The binder covers a patch of helices and loops on a gene transfer agent family protein from Bradyrhizobium, a surface that mixes nonpolar and charged side chains. All structures and binding effects described here are computed predictions; none has been measured.

Target sequence: MSEVDPCARTITWGEQTYGLNLNYPWVRRVLSYRGINGKPPASLLLGFETGAYSIDDIERILELGLIGSGMSERDADKLLDQHVRGAPVAANAAVAADVLMALYVGKPDDARA

The starting design, a 63-residue minibinder: MSKRERRIEKQKERFEEKLKEEYKNGEISEEEVKRLVEFVKRKYKEVFKDFDFEEVLEFVLNQ

Co-folded model of the target and the binder:
Amino acid sequence: MSEVDPCARTITWGEQTYGLNLNYPWVRRVLSYRGINGKPPASLLLGFETGAYSIDDIERILELGLIGSGMSERDADKLLDQHVRGAPVAANAAVAADVLMALYVGKPDDARA
Amino acid sequence: MSKRERRIEKQKERFEEKLKEEYKNGEISEEEVKRLVEFVKRKYKEVFKDFDFEEVLEFVLNQ
Repeated sequence: MSEVDPCARTITWGEQTYGLNLNYPWVRRVLSYRGINGKPPASLLLGFETGAYSIDDIERILELGLIGSGMSERDADKLLDQHVRGAPVAANAAVAADVLMALYVGKPDDARA
Repeated sequence: MSKRERRIEKQKERFEEKLKEEYKNGEISEEEVKRLVEFVKRKYKEVFKDFDFEEVLEFVLNQ
């Protein structure tokens, strides 16, 4: 049976859209043991509000999100090389913050027409 | 009783249970809890407009 996954998000680079999900069991274990570049996920999430994050944090969140959505580590790294490393940070940072927030609040329910 | 209201209540429960667990485990500080609650309140104010965020904070921080 299919269910809407409240932690699922997407990112679009060019004309391709990729899934992001941090709630996959292996990814959750990594987050629990190592955090995100050594930072607890909640502390890093707060850092997005205050500006206390790095490009490496964005890369790691997106990497883990891609893997958690079913992508191999190798393929995720290729996408990071193509679209994140050396690219302007703002759009990628916004998506990274959104997928990290989803661990805490899930997909906020909007009144969408 | 609406489906939307039930989903939003589950989102609130997920949020406060996750924060309480991390706080009890020493993974985040009381200051971080307060700041994160304010961040979520501000960022998702239209979704969570009916939540009593003081109750959320009390639930998370009270042992």

Each mutant is made from the running best and compared with it. At first that is the starting design, whose placement on the target is too uncertain to assign contacts.

Could F39→H and V40→L, in the binder's second helix, give it a tighter predicted hold on the target?

Prediction: No, a looser hold. The mutant also lacks a reliable placement, so contacts cannot explain the decline.

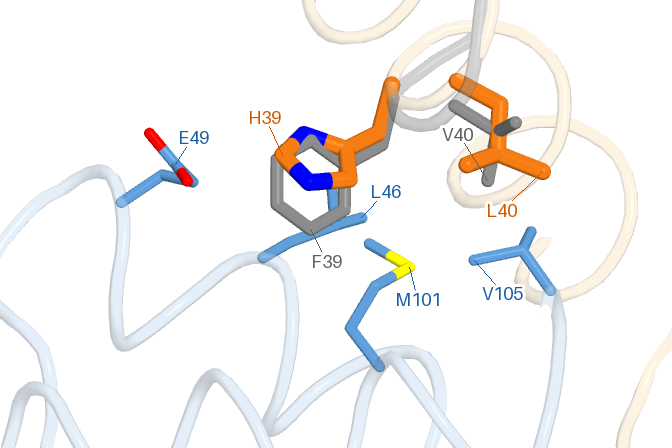
F39→H and V40→L near target L46, E49, M101 and V105, with the old binder laid onto the new pose, old side chains gray, new ones orange and target residues blue. Throughout, dashed lines are the polar contacts of just the one model drawn; the description keeps to bonds found in a majority of the models.

Evaluate R7→E and I8→K in the binder's first helix, with I28→M in the following loop: better predicted binder, worse, or equivalent?

Prediction: Worse binder. The mutations reverse one charge, add another and make a nonpolar side chain more flexible, but the pose remains uncertain and the cause unknown.

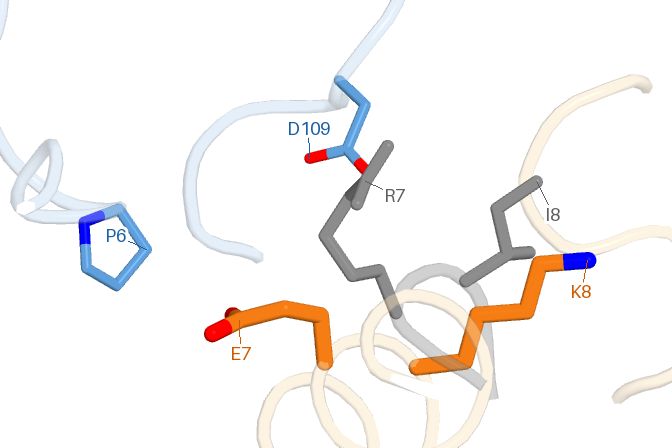
R7→E and I8→K near target P6 and D109.

Which direction does predicted binding move with E22→D, which shortens an acidic side chain in the first helix?

Prediction: Upward, and this mutant becomes the running best. The binder now has a defined pose, in which D22 hydrogen-bonds to target Y104. Aspartate may hold its carboxylate more steadily against the tyrosine than the more flexible glutamate does.

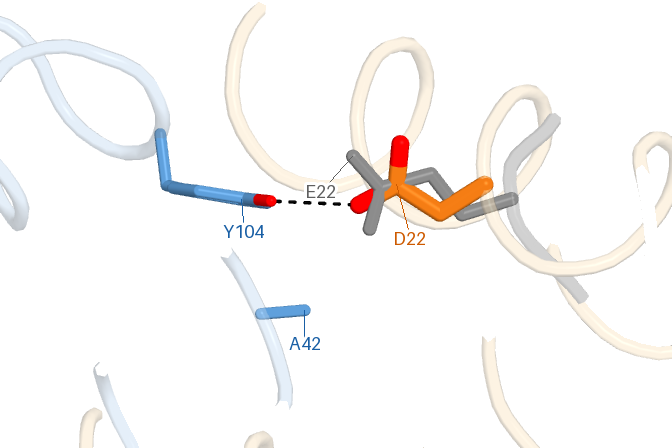
E22→D near target A42 and Y104.

Binder R7 forms a salt bridge with target D109, D22 bonds to target Y104, and E27, in the loop, rests against target P40. Do R7→M, D22→E and E27→S compromise predicted binding?

Prediction: Yes, binding is compromised. M7 has no lasting contact, S27 only grazes the proline, and binder R14 loses target V105. E22 still bonds to target Y104, and both it and binder L19 pack against that ring. The losses may outweigh these gains, but no single mutation can be blamed.

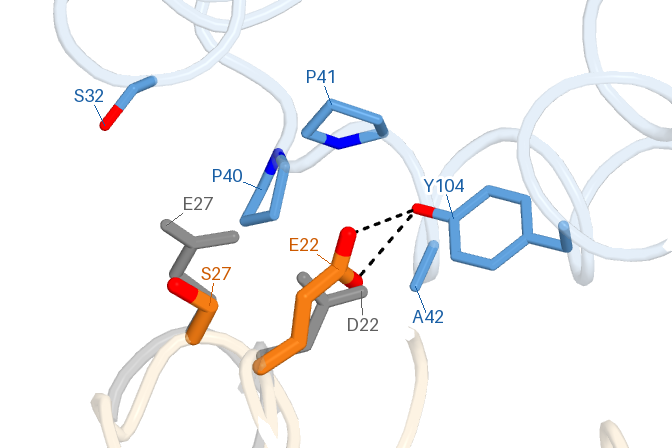
D22→E and E27→S near target P40, A42 and Y104.

The binder's loop residue I28 sits against target A42. Is the I28→F mutant expected to bind more tightly or more loosely than the running best?

Prediction: Far more loosely, with no dependable pose. The space beside the alanine probably cannot take a broad, rigid ring.

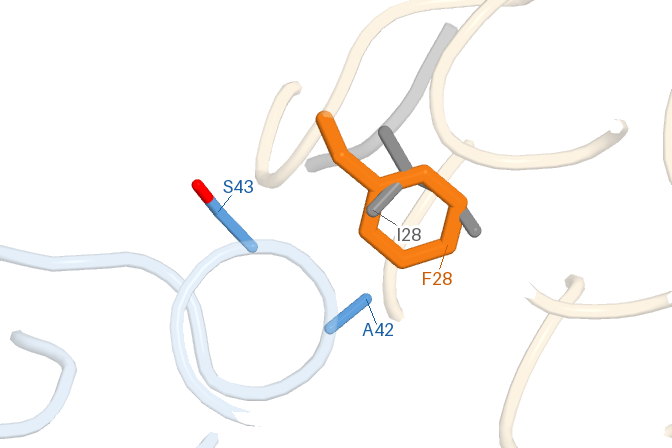
I28→F near target A42 and S43.

Could D22→K, replacing the hydrogen-bond partner of target Y104, give the binder a tighter predicted hold?

Prediction: No, a much looser hold, and the placement becomes uncertain. Aspartate and glutamate can both accept a hydrogen bond from tyrosine, whereas charged lysine cannot, which may explain the drop.

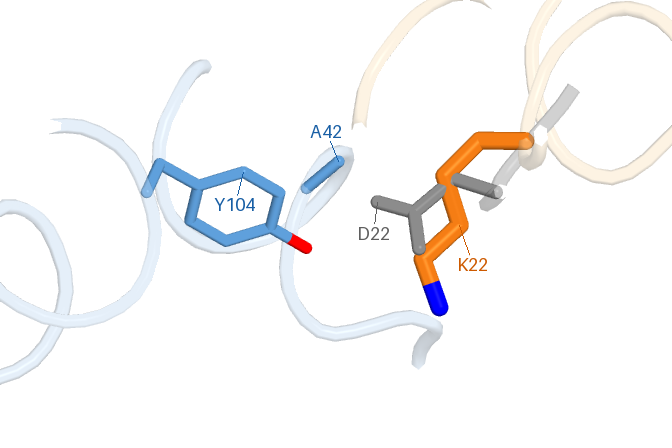
D22→K near target A42 and Y104.

Binder K18, in the first helix, lies against target L103 and Y104, while loop residues I28 and F48 touch target A42 and V105, respectively. Evaluate K18→I, I28→V and F48→M: better predicted binder, worse, or equivalent?

Prediction: Much worse binder. No clear pose survives. Reshaping these side chains may spoil the fit, though their separate effects are unknown.

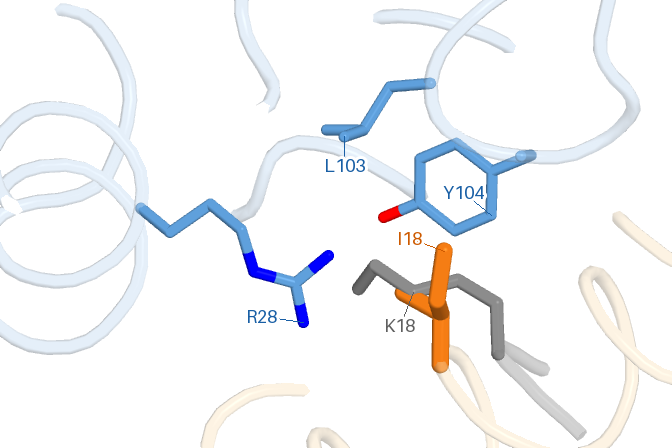
K18→I near target R28, L103 and Y104.

Binder R14, in the first helix, packs against target Y104 and V105, and E27 meets target P40. Which direction does predicted binding move with R14→T and E27→L?

Prediction: Downward. L27 keeps the proline contact, but T14 only brushes the tyrosine. Binder V40 loses target V105, and binder K18 comes near the like charge of target R28. Threonine is probably too short to replace arginine's packing.

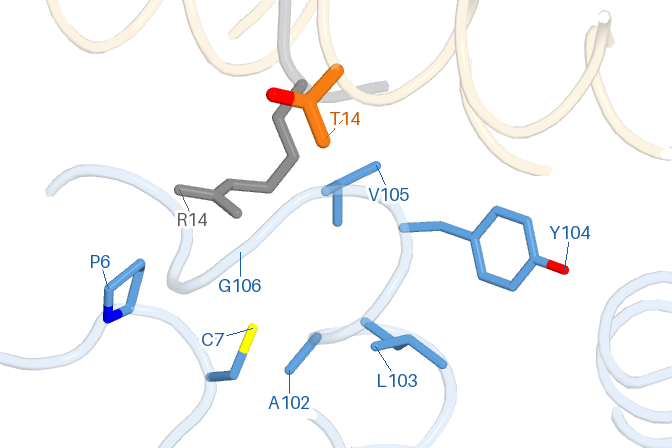
R14→T near target P6, Y104 and V105.

Binder Q11, in the first helix, hydrogen-bonds to the backbone of target K107 and touches target P108. Does Q11→W compromise predicted binding?

Prediction: Yes, severely. The binder can no longer be placed with confidence, perhaps because tryptophan is too bulky to lie along this target loop.

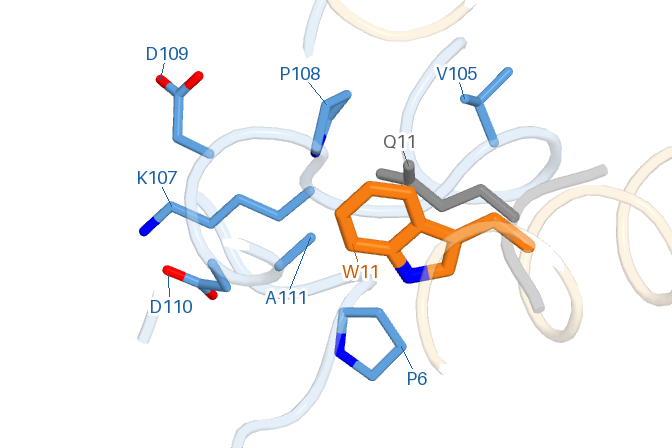
Q11→W near target V105, K107 and P108.

Binder K18 rests on target L103 and Y104. Is the charge-reversed K18→E mutant expected to bind more tightly or more loosely than the running best?

Prediction: More loosely, and its pose is uncertain. Although target R28 might attract an acid, glutamate probably packs less well than lysine and may bring negative charge near backbone oxygens.

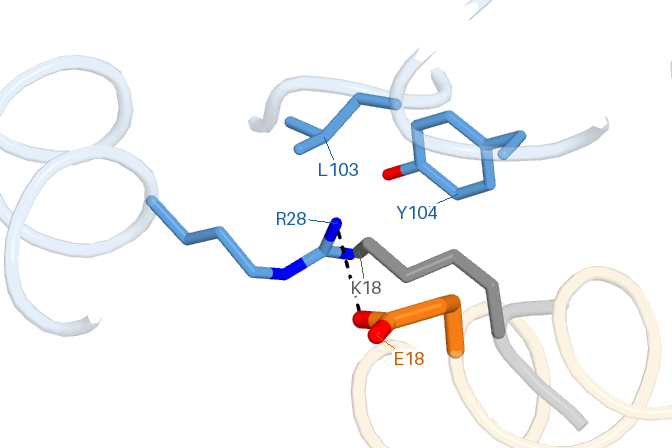
K18→E near target R28, L103 and Y104.

Binder F15, in the first helix, shares a backbone hydrogen bond with target Y104 and packs against it and V105. Binder K18 touches target L103 and Y104. Could F15→L and K18→R tighten the predicted hold?

Prediction: Yes, a tighter hold, and both mutations are carried forward. L15 keeps the backbone bond, while binder R18 and L19 pack against target Y104. R18 also hydrogen-bonds to target N23, despite the like charge of target R28 nearby. Arginine's reach may help, as may the room freed by leucine.

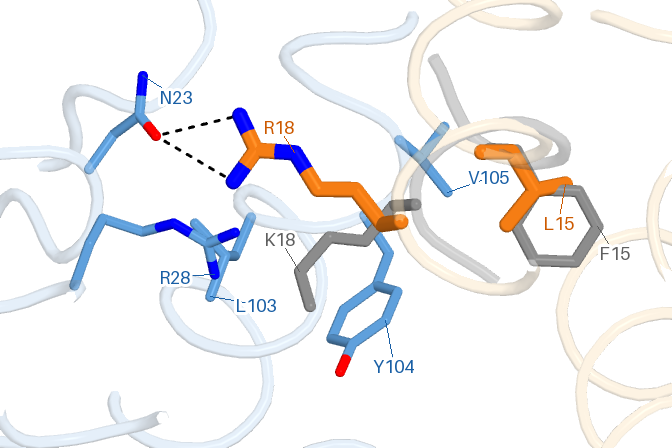
K18→R and F15→L near target N23, R28, Y104 and V105.

Binder K3, early in the first helix, has no persistent target contact. Evaluate K3→R: better predicted binder, worse, or equivalent?

Prediction: Equivalent, so K3 stays. Arginine keeps the charge and also finds no steady partner, which probably explains the indifference.

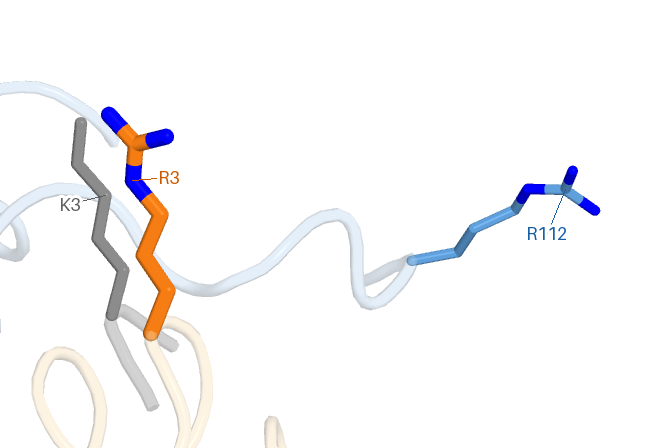
K3→R near target R112.

In the binder's second helix, L36 touches target L45 and L46, and F39 touches target L45, E49 and M101. In the loop beyond, Y44 meets target M101 and P108. Which direction does predicted binding move with L36→F, F39→W and Y44→V?

Prediction: Sharply downward, leaving no trustworthy pose. The larger rings may crowd the target's helices, although losing the tyrosine could also contribute.

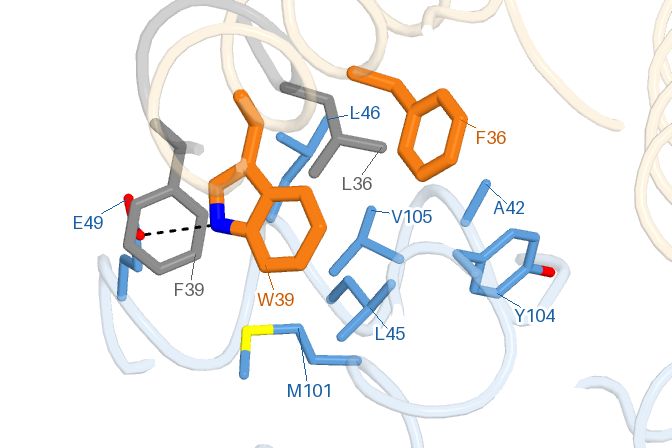
F39→W and L36→F near target L45, L46, E49 and M101.

Binder R14 now lies against target P6, Y104 and V105, and L36 against target L45 and L46. Do R14→T and L36→M compromise predicted binding?

Prediction: Yes, binding is compromised. M36 keeps leucine's contacts and adds target A42 and Y104, but T14 scarcely reaches target L103 and Y104. Both mutants containing T14 fare worse, which points to the lost arginine without isolating it.

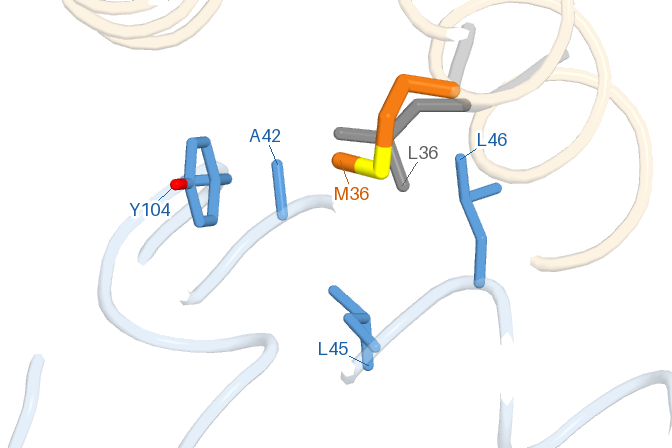
L36→M near target A42, L45, L46 and Y104.

Binder R18 bonds to target N23, packs against target Y104 and sits near target R28. Is the R18→Y mutant expected to bind more tightly or more loosely than the running best?

Prediction: Far more loosely. Yet Y18 hydrogen-bonds to target R28 and packs against it, L103 and Y104, while binder R14 gains a bond to the backbone of target L103. Losing the bond to target N23 may matter, but the contacts do not explain so large a drop.

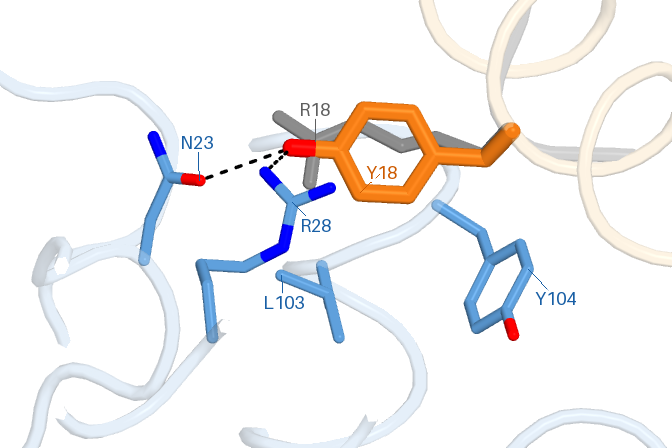
R18→Y near target N23, R28, L103 and Y104.

Binder K3 has no steady partner, L36 touches target L45 and L46, and F39 touches target L45, E49 and M101. Could K3→E, L36→M and F39→L tighten the predicted hold?

Prediction: Yes, a tighter hold, making this the running best. E3 stays unengaged, L39 keeps the ring's partners, and M36 again extends to target A42 and Y104. Flexible methionine beside a smaller leucine may fit this largely nonpolar surface better, though the gain belongs to the combination.

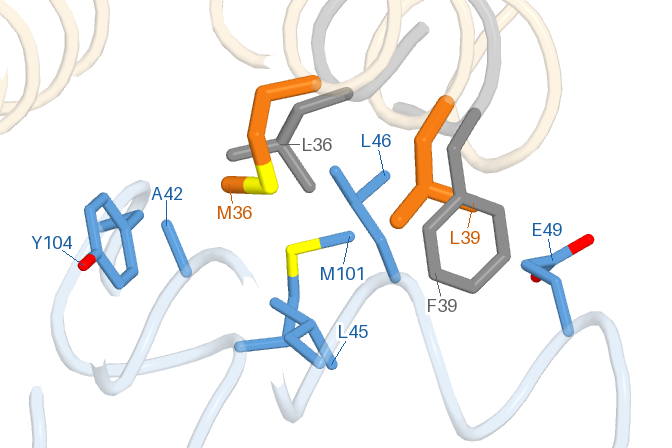
L36→M and F39→L near target A42, L45, L46, M101 and Y104.

Binder Q11 bonds to the backbone of target K107 and touches target P108, E27 meets target P40, and Y44 packs against target M101, V105 and P108. Evaluate Q11→M, E27→L and Y44→N: better predicted binder, worse, or equivalent?

Prediction: Better binder, and all three are kept. M11 trades the hydrogen bond for packing along target V105, K107 and P108. L27 stays on the proline, while N44 only skims target M101 and P108. Binder L39 gains target L46, and binder K43 gains target M101. The added nonpolar contact may more than repay the lost ring.

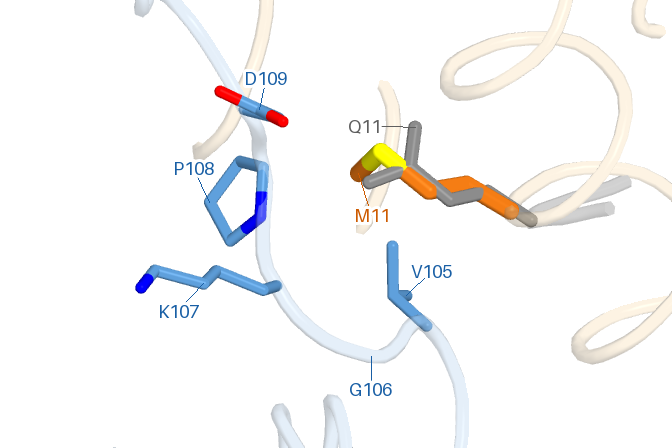
Q11→M near target V105, K107 and P108.

Binder K41, in the second helix, makes no lasting target contact. Which direction does predicted binding move with K41→F?

Prediction: Upward, and the mutation joins the running best. F41 has no steady target contact either, though binder R18 now packs against target L103. The effect may be indirect, through the binder's own fold; the contacts leave this open.

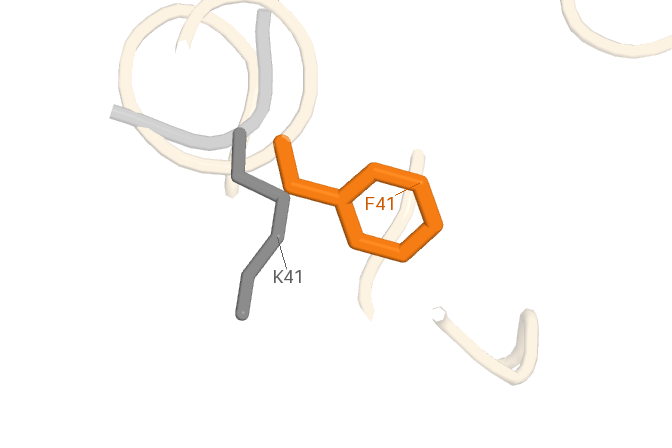
K41→F, with no target residue close enough to be drawn.

Binder E17, in the first helix, has no steady partner. K43, in the second, forms a salt bridge with target E49 and packs against target M101, which binder N44 brushes. Do E17→S, K43→I and N44→F compromise predicted binding?

Prediction: Yes, greatly, and the pose becomes unreliable. Isoleucine cannot make the salt bridge, a plausible cause, though the other mutations may share responsibility.

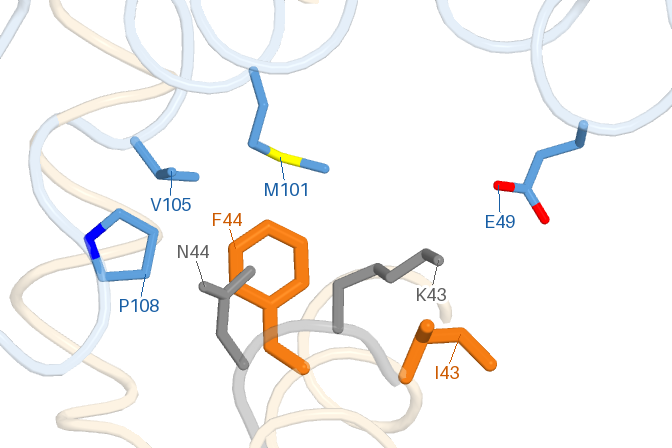
K43→I and N44→F near target E49, M101, V105 and P108, with the mutant laid onto the earlier design's pose.

The overall best design carries K3→E, Q11→M, F15→L, K18→R, E22→D, E27→L, L36→M, F39→L, K41→F and Y44→N. It is predicted to bind far better than the start, with a confidently modelled interface.

Its sequence: MSERERRIEKMKERLEERLKEDYKNGLISEEEVKRMVELVFRKNKEVFKDFDFEEVLEFVLNQ

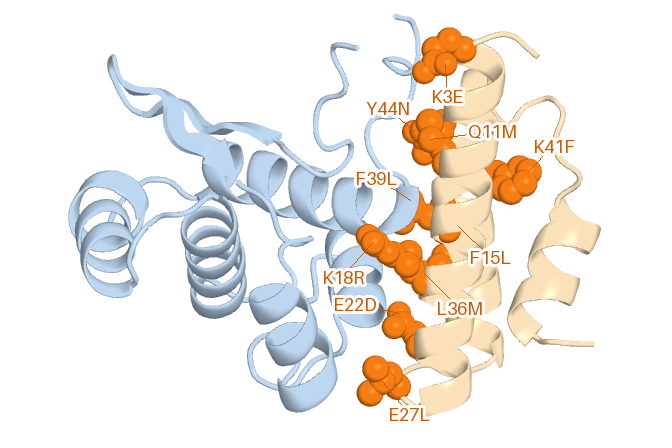
The whole final complex, with the target pale blue, the binder pale orange and side chains that differ from the start as orange spheres.

The predictions favor a binder that surrounds target Y104 and V105. In the binder's first helix, that means long side chains at 11 and 14, here methionine and arginine, with leucines at 15 and 19 and a short acid at 22 to bond with the tyrosine. Arginine is favored at 18, where it reaches target N23 and the backbone of L103; binder E21 pairs with target R28 and may offset the neighboring positive charges.

They also favor nonpolar side chains without rings across the rest of the patch: binder L27 on target P40, I28 on target A42, M36 and L39 on target L45 and L46, and V40 on target V105. Polar contacts border this packing, with binder E32 bonding to target S43, and binder R42 and K43 pairing with target E49. Away from the interface, phenylalanine is favored over lysine at binder position 41.

The predictions argue against bulky rings at binder positions 11, 18 and 28, and against reversing the charge at 18 or 22. Less certainly, because the mutations come in groups, they disfavor shortening binder R14, enlarging 36 and 39 together, and removing the positive charge at 43.